# A minibinder for the chemotaxis protein CheW

The target is the purine-binding chemotaxis protein CheW from Gammaproteobacteria: MSTTDLRALRNEPFAILEQLEERLGAARLDALGSGGQAQSWTGLGFRLGSQWFVAPREDVREVIAPPRTTRVPNAQPWLSGLANVRGELLAIIDLPRFFELPPGDNTRGQRVLVLNSKRTPAGLLVDEIAGYRQFTASEQRNEMKSTAQPYTPFLLGAFVREGHPWFAFSLHRLAHSETFRAAAA

The starting binder has 94 residues: GIEAVYRRFESSPELRRVSAGKGLRIRRATAPSGAPEVVARLAIPGRPRITVHFELDADGDVVVPEEDAAFLQTAPFTAAELEVLVLLFRVALQ

Modelled complex:
């Protein structure tokens, strides 16, 4: 459970919003597991390397084809660059590179998840989109395999369906992380 | 001004949809300081009432009082409550 840094949130309503957004993702997963109010949990399926994830529906504003980018000199290698998307300037983050995954063989299926955040104008490049997926409480897992390790700071939980793990991945946690903000700014 | 915040709440179809049946009420008011404010109150059955006061600072930016900020940072909220709160702030901060 994440805790609020009171100094970071004092008299700053954008920071309050950011914290509430993070809590909502976790609360929705908790509501599914409580057995009372939620029948299923819906997320947008995406792949990084060989691992599948689901982002909470509300974390994604839209999905677009990878736009042309302008490189930023001396930026981290996982910052693909800046893109003008319908007049909005977005930082395009190469998530497989952010997590230091081996280069893929095929980029044709790549898409960009535009983060649903007014404070962080960013697009997240992923290897593939699987569309919206619904999971039930019976598919939740409380323990995650070692394959979840690189992603753990951003994970809300996990599901297993037909023997395959799906990690619930908070795009807000990623966007609000110190590493991401320091380089994406 | 703060009236713009009120109008954004009043005209938001998404806020109306998300808050349906959750006892959300938005009103104009006057803060203890004498400044105009907009007050959002959420009254979900079986849950404590949640009240948030939206004001403007000296620069014209939307803020909330320190006691509201502290409450929002520490209170346990359900997913239903968080859905409304997130949208209130998104709309207020447009």
């Amino acid at each position: 459970m994440s805790t609020t840094d009171l100094r970071a949130l004092r008299n700053e309503p954008f920071a309050i919003l950011e914290q509430l957004e993070e809590r909502l993702g976790a609360a929705r997963l908790d509501a599914l597991g409580s057995g009372g109010q939620a029948q299923s949990w819906t997320g947008l399926g995406f792949r990084l390397g060989s691992q599948w994830f689901v982002a909470p529906r509300e974390d994604v504003r839209e999905v677009i084809a990878p736009p042309r980018t302008t490189r930023v000199p001396n930026a981290q290698p996982w910052l693909s660059g800046l893109a003008n998307v319908r007049g909005e300037l977005l930082a395009i983050i190469d998530l497989p590179r952010f997590f230091e995954l081996p280069p893929g063989d095929n980029t044709r299926g790549q898409r960009v998840l535009v983060l649903n955040s007014k404070r962080t104008p960013a697009g997240l490049l992923v290897d593939e989109i699987a569309g919206y997926r619904q999971f039930t409480a019976s598919e939740q897992r409380n323990e995650m395999k070692s394959t979840a390790q690189p992603y753990t700071p951003f994970l809300l939980g996990a599901f297993v369906r037909e023997g395959h793990p799906w990690f619930a991945f908070s795009l807000h946690r990623l966007a609000h992380s110190e590493t991401f903000r320091a380089a994406a700014a | 001004g703060i009236e713009a915040v009120y109008r954004r709440f009043e005209s938001s179809p998404e806020l109306r949809r998300v808050s349906a049946g959750k006892g959300l009420r938005i009103r104009r008011a006057t803060a203890p300081s004498g400044a105009p404010e907009v007050v959002a109150r959420l009254a979900i059955p079986g849950r404590p009432r949640i009240t948030v006061h939206f004001e403007l600072d000296a620069d014209g930016d939307v803020v909330v009082p320190e006691e509201d900020a502290a409450f929002l940072q520490t209170a346990p909220f359900t997913a239903a409550e968080l859905e409304v709160l997130v949208l209130l702030f998104r709309v207020a901060l447009q």

The site is a helical stretch near the target's N-terminus. Target L9, P13, F14, I16, L17, L20, L24 and A27 offer nonpolar surface, bordered by E21, R23 and R28. The binder meets it with helix 3, helix 4 and the loop between them.

All structures and outcomes here are computed, and none is confirmed by experiment. Each variant is built on the parent, the best design so far.

## 1. A79V and F89I

In binder helix 4, A79 rests against target A27 and R28, while F89 spans target P13, I16, L17 and L20. Benchmarked against the parent, this variant ranks about equally for predicted binding, and the parent stays.

V79 keeps both contacts. I89 reaches only L17, and binder R90 stops packing on target E21. The lost contacts carry no evident net cost.

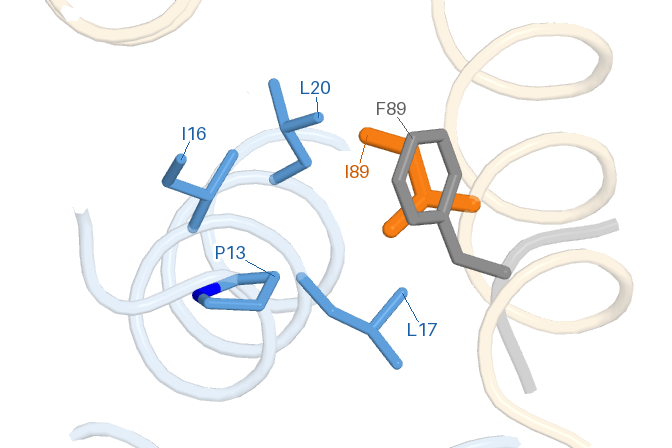
F89I beside target P13, I16, L17 and L20, with the old side chain gray, the new one orange and target residues blue. Dashes in these pictures mark polar contacts in a single prediction; only those that persist from model to model count as bonds in the text.

## 2. A69L and L72I

In binder helix 3, A69 grazes target I16. L72 lies against I16, and its backbone hydrogen-bonds to target R23. For the binder carrying both swaps, predicted association is on par with the parent, which is retained.

L69 reaches target L6, R10 and I16, while I72 keeps only the hydrogen bond. Binder F89 and R90 also lose packing on target P13 and E21, respectively. Gains and losses may cancel.

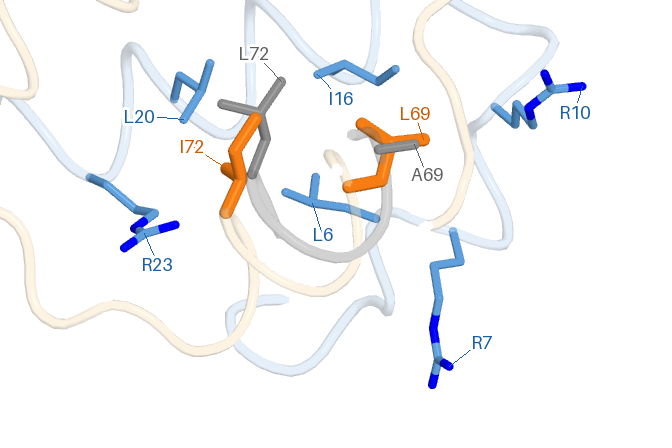
A69L and L72I near target L6, R10, I16 and R23.

## 3. E83Q and R90K

Both binder residues form salt bridges, E83 with target R28 and R90 with target E21. They also lean on target L24 and L17, respectively. The modelled complex is likely no tighter or looser than the parent's, so neither swap is kept.

K90 preserves its bridge, whereas neutral Q83 only brushes L24 and R28. The charge pair at R28 appears dispensable here.

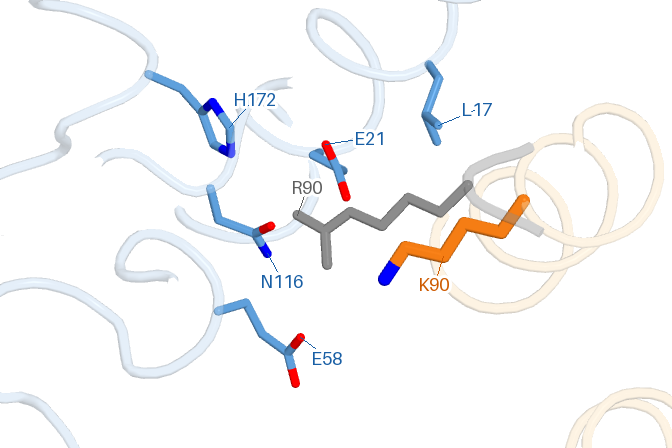
R90K near target L17 and E21.

## 4. R7A, V86K and L93A

Binder R7 has no steady target contact. In helix 4, V86 meets target L20 and E21, and L93 covers target P13 and F14. This variant ranks far below the parent for predicted binding and is dropped.

No reliable pose emerges. Placing a charge beside L20 and trimming the cover over P13 and F14 are both plausible causes.

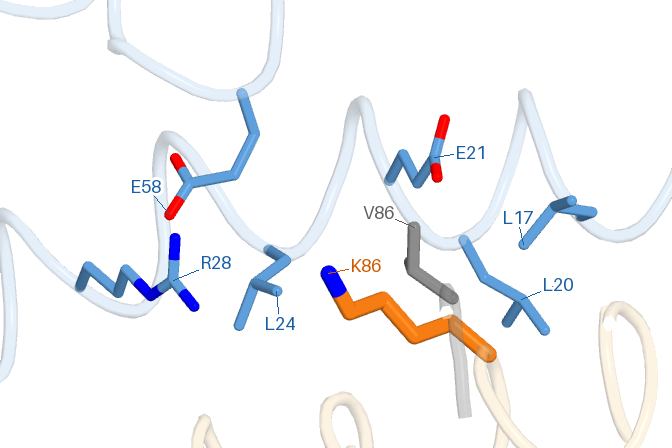
V86K near target L17, L20, E21 and L24.

## 5. V63R and L82D

Binder V63, in strand 4, skims target P13, and L82, in helix 4, sits against target L20, R23 and L24. With these swaps, predicted association matches that of the parent, which stays.

R63 remains marginal. D82 still touches L20 and L24 and hydrogen-bonds to the L24 backbone. Binder Q73 and L85 gain contact with target I16 and L20, respectively, perhaps offsetting the lost leucine.

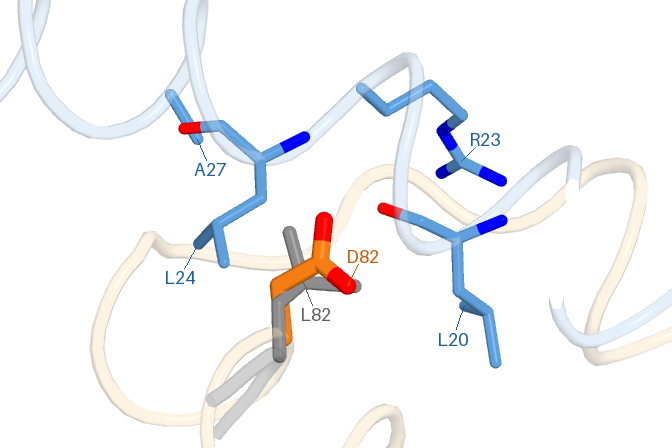
L82D beside target L20, R23, L24 and A27.

## 6. Q73L and R90N

Binder Q73, in helix 3, touches target L9, while R90 lies on target L17 and pairs with E21. The complex bearing both swaps is predicted to be tighter, and this variant becomes the parent.

L73 keeps L9 and adds target Q19. N90 keeps L17 but gives up the salt bridge. Leucine plausibly suits the greasy surface around L9, though neither swap is tested alone.

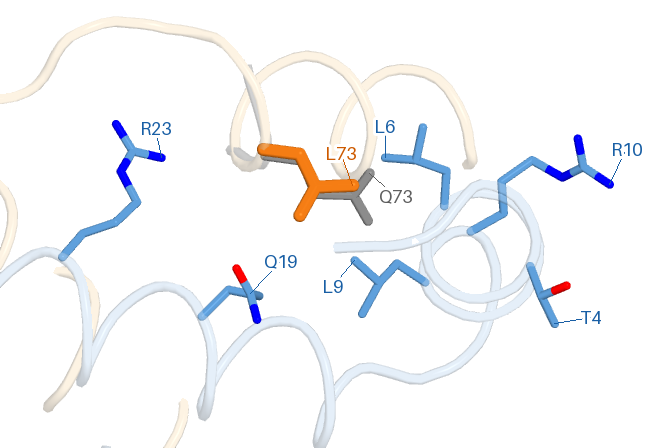
Q73L near target L6, L9, Q19 and R23.

## 7. L72S and V86I

Binder L72 contacts target I16 and R23, and V86 contacts target L20 and E21. Against the new parent, the variant ranks far lower for predicted binding and is set aside.

Its placement is uncertain. Isoleucine is tolerated at 72 in variant 2, but small, polar serine may strip away too much nonpolar bulk. The larger branched residue at 86 could also fit poorly.

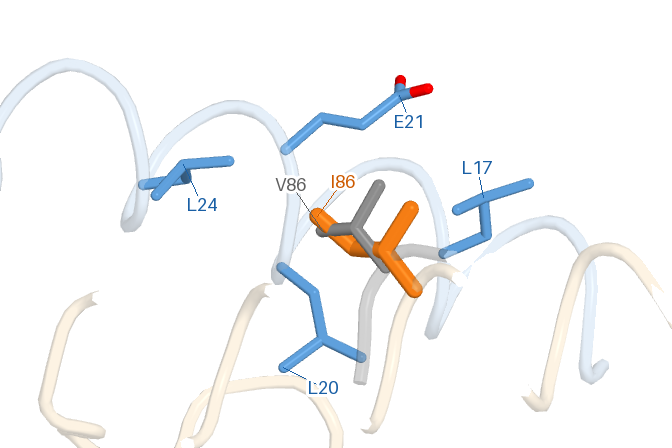
V86I, overlaid on the parent's pose, with target L17, L20, E21 and L24.

## 8. P76Y and L82P

P76, in the binder's loop, lightly touches target R23, and L82 now rests on target R23 and L24. For this pair, predicted association is strongly disfavored, and the parent stands.

The model finds no convincing pose. Proline lacks an amide hydrogen and may distort helix 4, while losing the proline at 76 may loosen the loop.

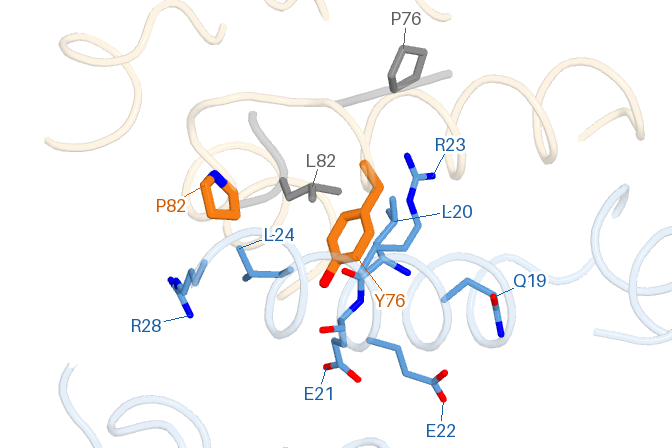
P76Y and L82P, overlaid on the parent's pose, near target L20, R23 and L24.

## 9. L72F, A75I and L82F

These binder residues surround target R23: L72 and loop residue A75 hydrogen-bond to it through their backbones, and L82 lies alongside. The complex is predicted to be much looser than the parent's, and the swaps are discarded.

No dependable arrangement results. Three larger side chains may overcrowd the space around R23.

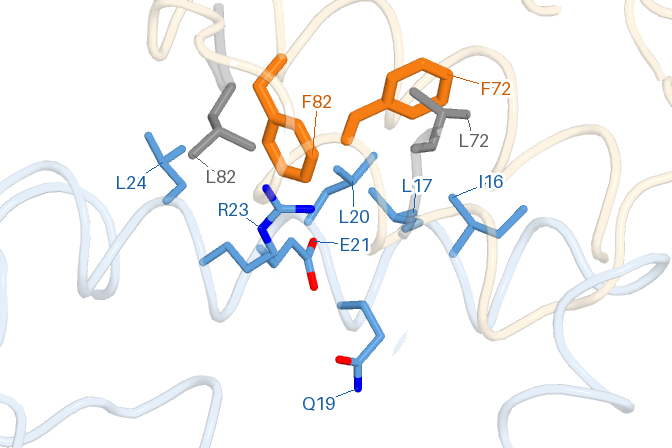
L72F and L82F, overlaid on the parent's pose, near target I16, L20, R23 and L24.

## 10. A79Y, L85A and L93Q

Along binder helix 4, A79 meets target A27 and R28, L85 grazes target L20, and L93 covers target P13 and F14. The variant falls far below the parent in predicted binding and is not kept.

The pose is unresolved. Tyrosine may be too large opposite A27, and the other swaps remove nonpolar surface. As in variant 4, losing L93 accompanies a steep decline.

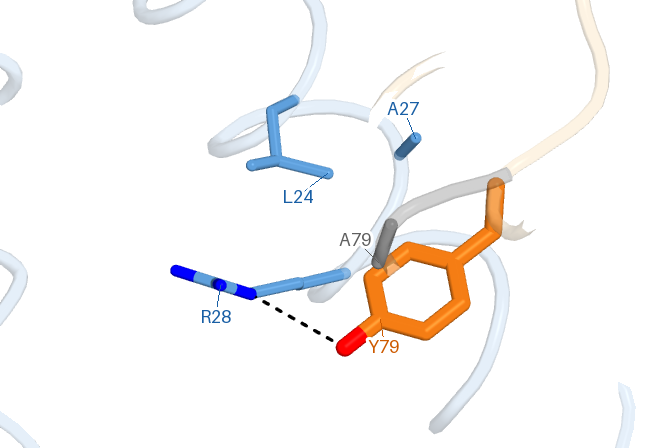
A79Y facing target L24, A27 and R28.

## 11. L72I, L82V and V86F

Binder L72 touches target I16 and R23, L82 touches R23 and L24, and V86 touches L20 and E21. For the binder carrying all three swaps, predicted association is heavily disfavored, and the parent remains.

Again there is no trustworthy pose. Since L72I is tolerated in variant 2, suspicion falls on helix 4, where valine is a weaker helix former than leucine and phenylalanine may crowd E21.

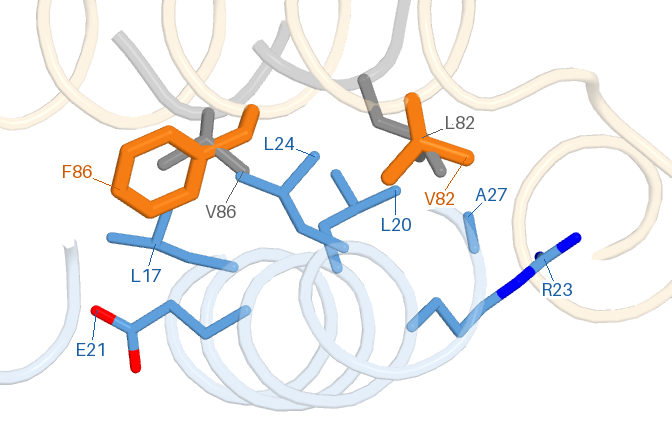
V86F and L82V near target L20, E21, R23 and L24.

## 12. E66V and F89A

Binder E66, in helix 3, leans on target R10, and F89 spans target P13, I16, L17 and L20. The modelled complex is looser than the parent's, so the variant is dropped.

V66 still meets R10. A89 keeps only L17, which binder L93 now also touches. Isoleucine loses the same contacts in variant 1 without a net penalty, so contacts alone do not explain this result. Alanine may leave a larger void, or the negative charge near R10 may matter.

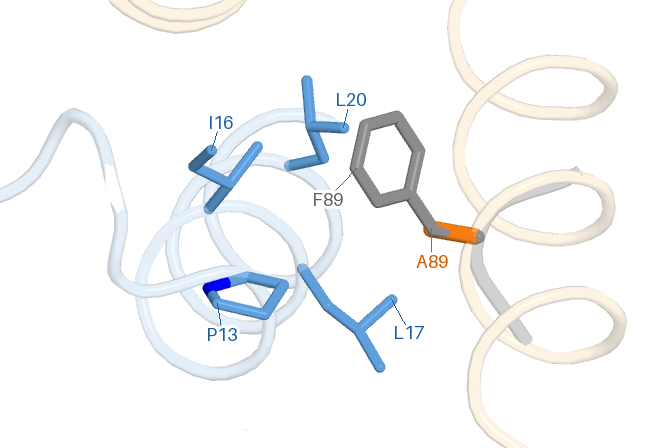
F89A opposite target P13, I16, L17 and L20.

## 13. E55Q, A79V and V86H

Binder E55, in strand 3, makes no steady target contact. A79 faces target A27 and R28, and V86 faces target L20 and E21. This variant ranks far higher for predicted binding and becomes the parent.

Q55 stays off the interface, and V79 keeps the same partners. H86 adds packing on target L24 and a hydrogen bond to E21, while binder L93 gains target L17. Histidine is the likeliest contributor, though it is not isolated: its ring can lie on the leucines while offering a polar nitrogen to the carboxylate.

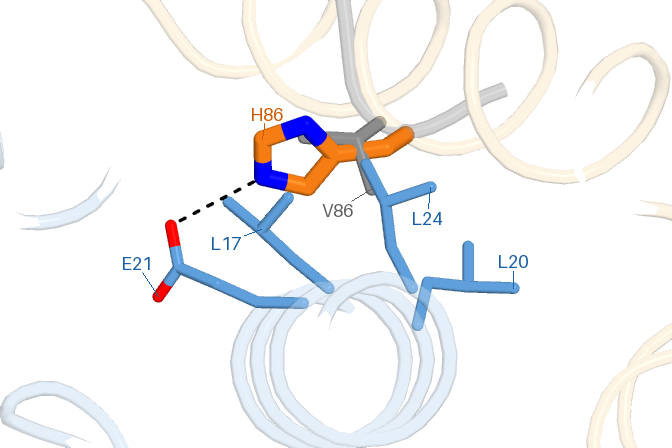
V86H with target L17, L20, E21 and L24.

## 14. V64N, L73N and H86F

Binder loop residue V64 brushes target I16, and L73 now covers target L9, I16 and Q19. H86 contacts target L20, L24 and E21. With these swaps, predicted association is far weaker, and the parent is kept.

No pose is well defined. Phenylalanine cannot supply the hydrogen bond to E21, and the two asparagines bring polar groups to a nonpolar patch. Either could account for the loss.

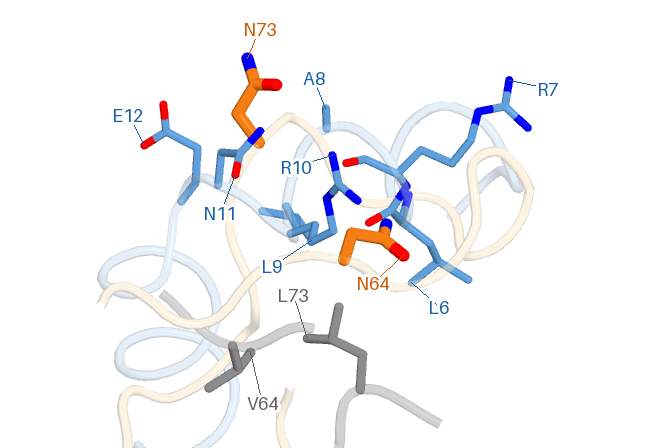
L73N and V64N, overlaid on the parent's pose, near target L6, L9 and R10.

## 15. E14I, F77L and L85I

Binder E14, in helix 2, has no steady target contact. Loop residue F77 rests on target R23, and L85 on target L20. The complex is predicted to be much looser, and the parent stays.

I14 remains uninvolved and I85 keeps L20, but L77 hardly reaches R23. Binder L72 and E83 also lose packing on target I16 and R28, respectively. The aromatic ring may support both the arginine and the binder's loop, although the other swaps could disturb the fold.

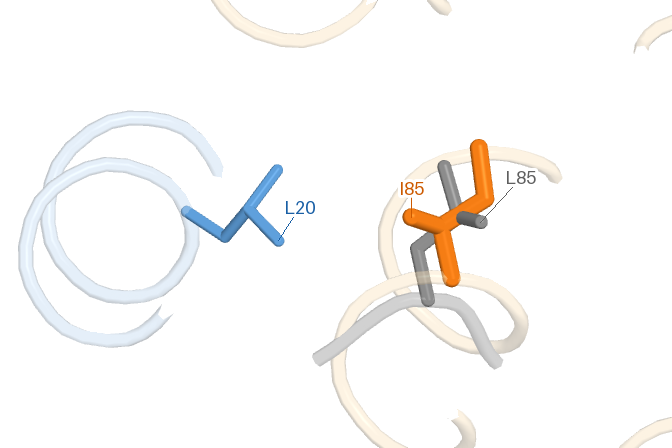
L85I beside target L20.

## 16. L72Q, L73Q and P76R

Binder L72 and L73 together cover target L9, I16 and Q19, while L72 and P76 contact target R23. The variant ranks far beneath the parent for predicted binding and is discarded.

The binder shifts. Q72 meets target R7, and Q73 and R76 find no steady partner. Binder A75 and F77 lose target R23, and E83 loses its packing on target R28. Glutamine at 73 is compatible with the starting pose, so the shift more likely involves 72, 76 or the combination.

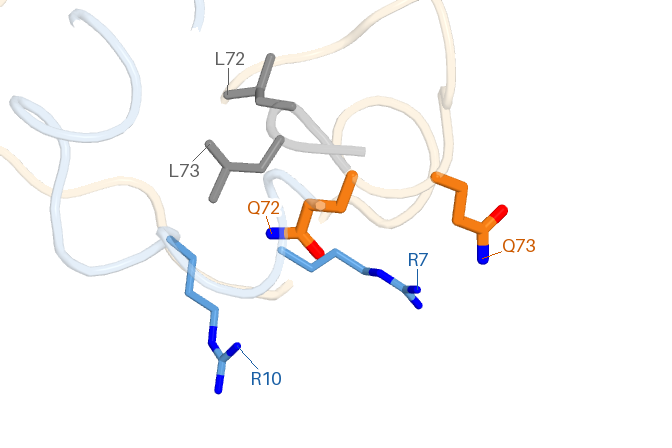
L72Q and L73Q near target R7 and R10, with the parent overlaid on the variant's pose.

## 17. L82K, H86N and N90S

On one face of binder helix 4, L82 contacts target R23 and L24, H86 contacts L20, E21 and L24, and N90 contacts L17. For this variant, predicted association is strongly disfavored, and the parent is retained.

The binder docks elsewhere. N86 hydrogen-bonds to target N84, G87 and L89, S90 bonds to N84, and K82 has no steady contact. This more polar face probably no longer matches the target's leucines.

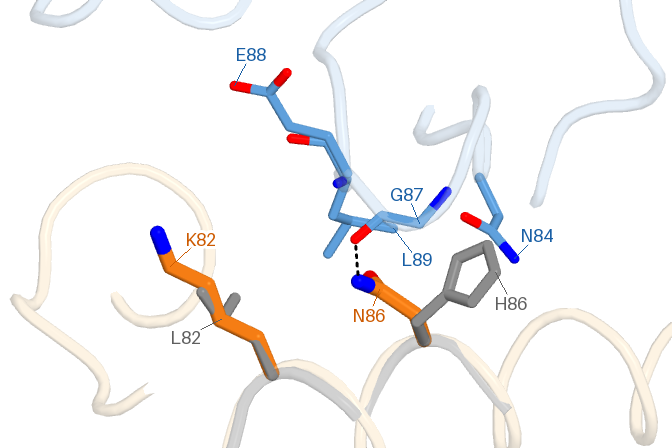
H86N and L82K with target N84, G87, E88 and L89, the parent overlaid on the variant's pose.

## What the target favors

The best design is variant 13, which carries E55Q, Q73L, A79V, V86H and R90N. It has a confidently modelled interface and is predicted to bind far better than the start.

Its sequence is: GIEAVYRRFESSPELRRVSAGKGLRIRRATAPSGAPEVVARLAIPGRPRITVHFQLDADGDVVVPEEDAAFLLTAPFTVAELEVLHLLFNVALQ

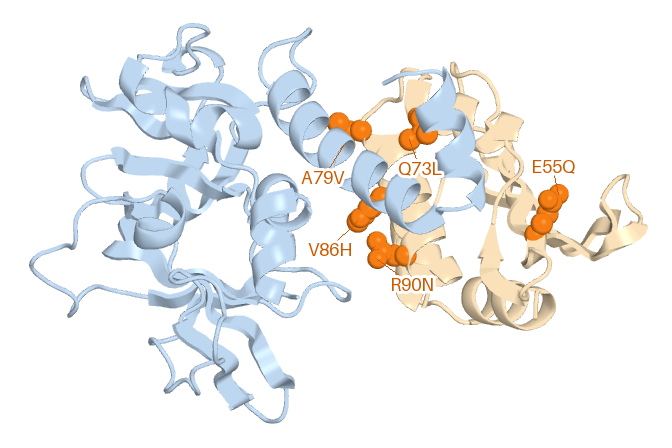
The final complex, with the target pale blue, the binder pale orange and side chains that differ from the start as orange spheres.

The predictions favor a nonpolar strip along the target helix. Binder L72 and L73 cover target L9 and I16, while L82, L85, F89 and L93 cover P13, F14, L17, L20 and L24. Isoleucine appears tolerable at 72 and 89, as does aspartate at 82. Position 79 suits alanine or valine opposite target A27.

At the polar border, the predictions favor histidine at binder 86, which combines packing with a hydrogen bond to target E21. Target R23 is held by the F77 ring and the backbones of binder 72 and 75. Salt bridges from binder 83 and 90 seem optional.

Because swaps come in groups, the cautions are inferences. The predictions disfavor small or polar residues at binder 72 and 93, alanine at 89, proline at 82, phenylalanine or lysine at 86, tyrosine at 79 and added bulk around target R23.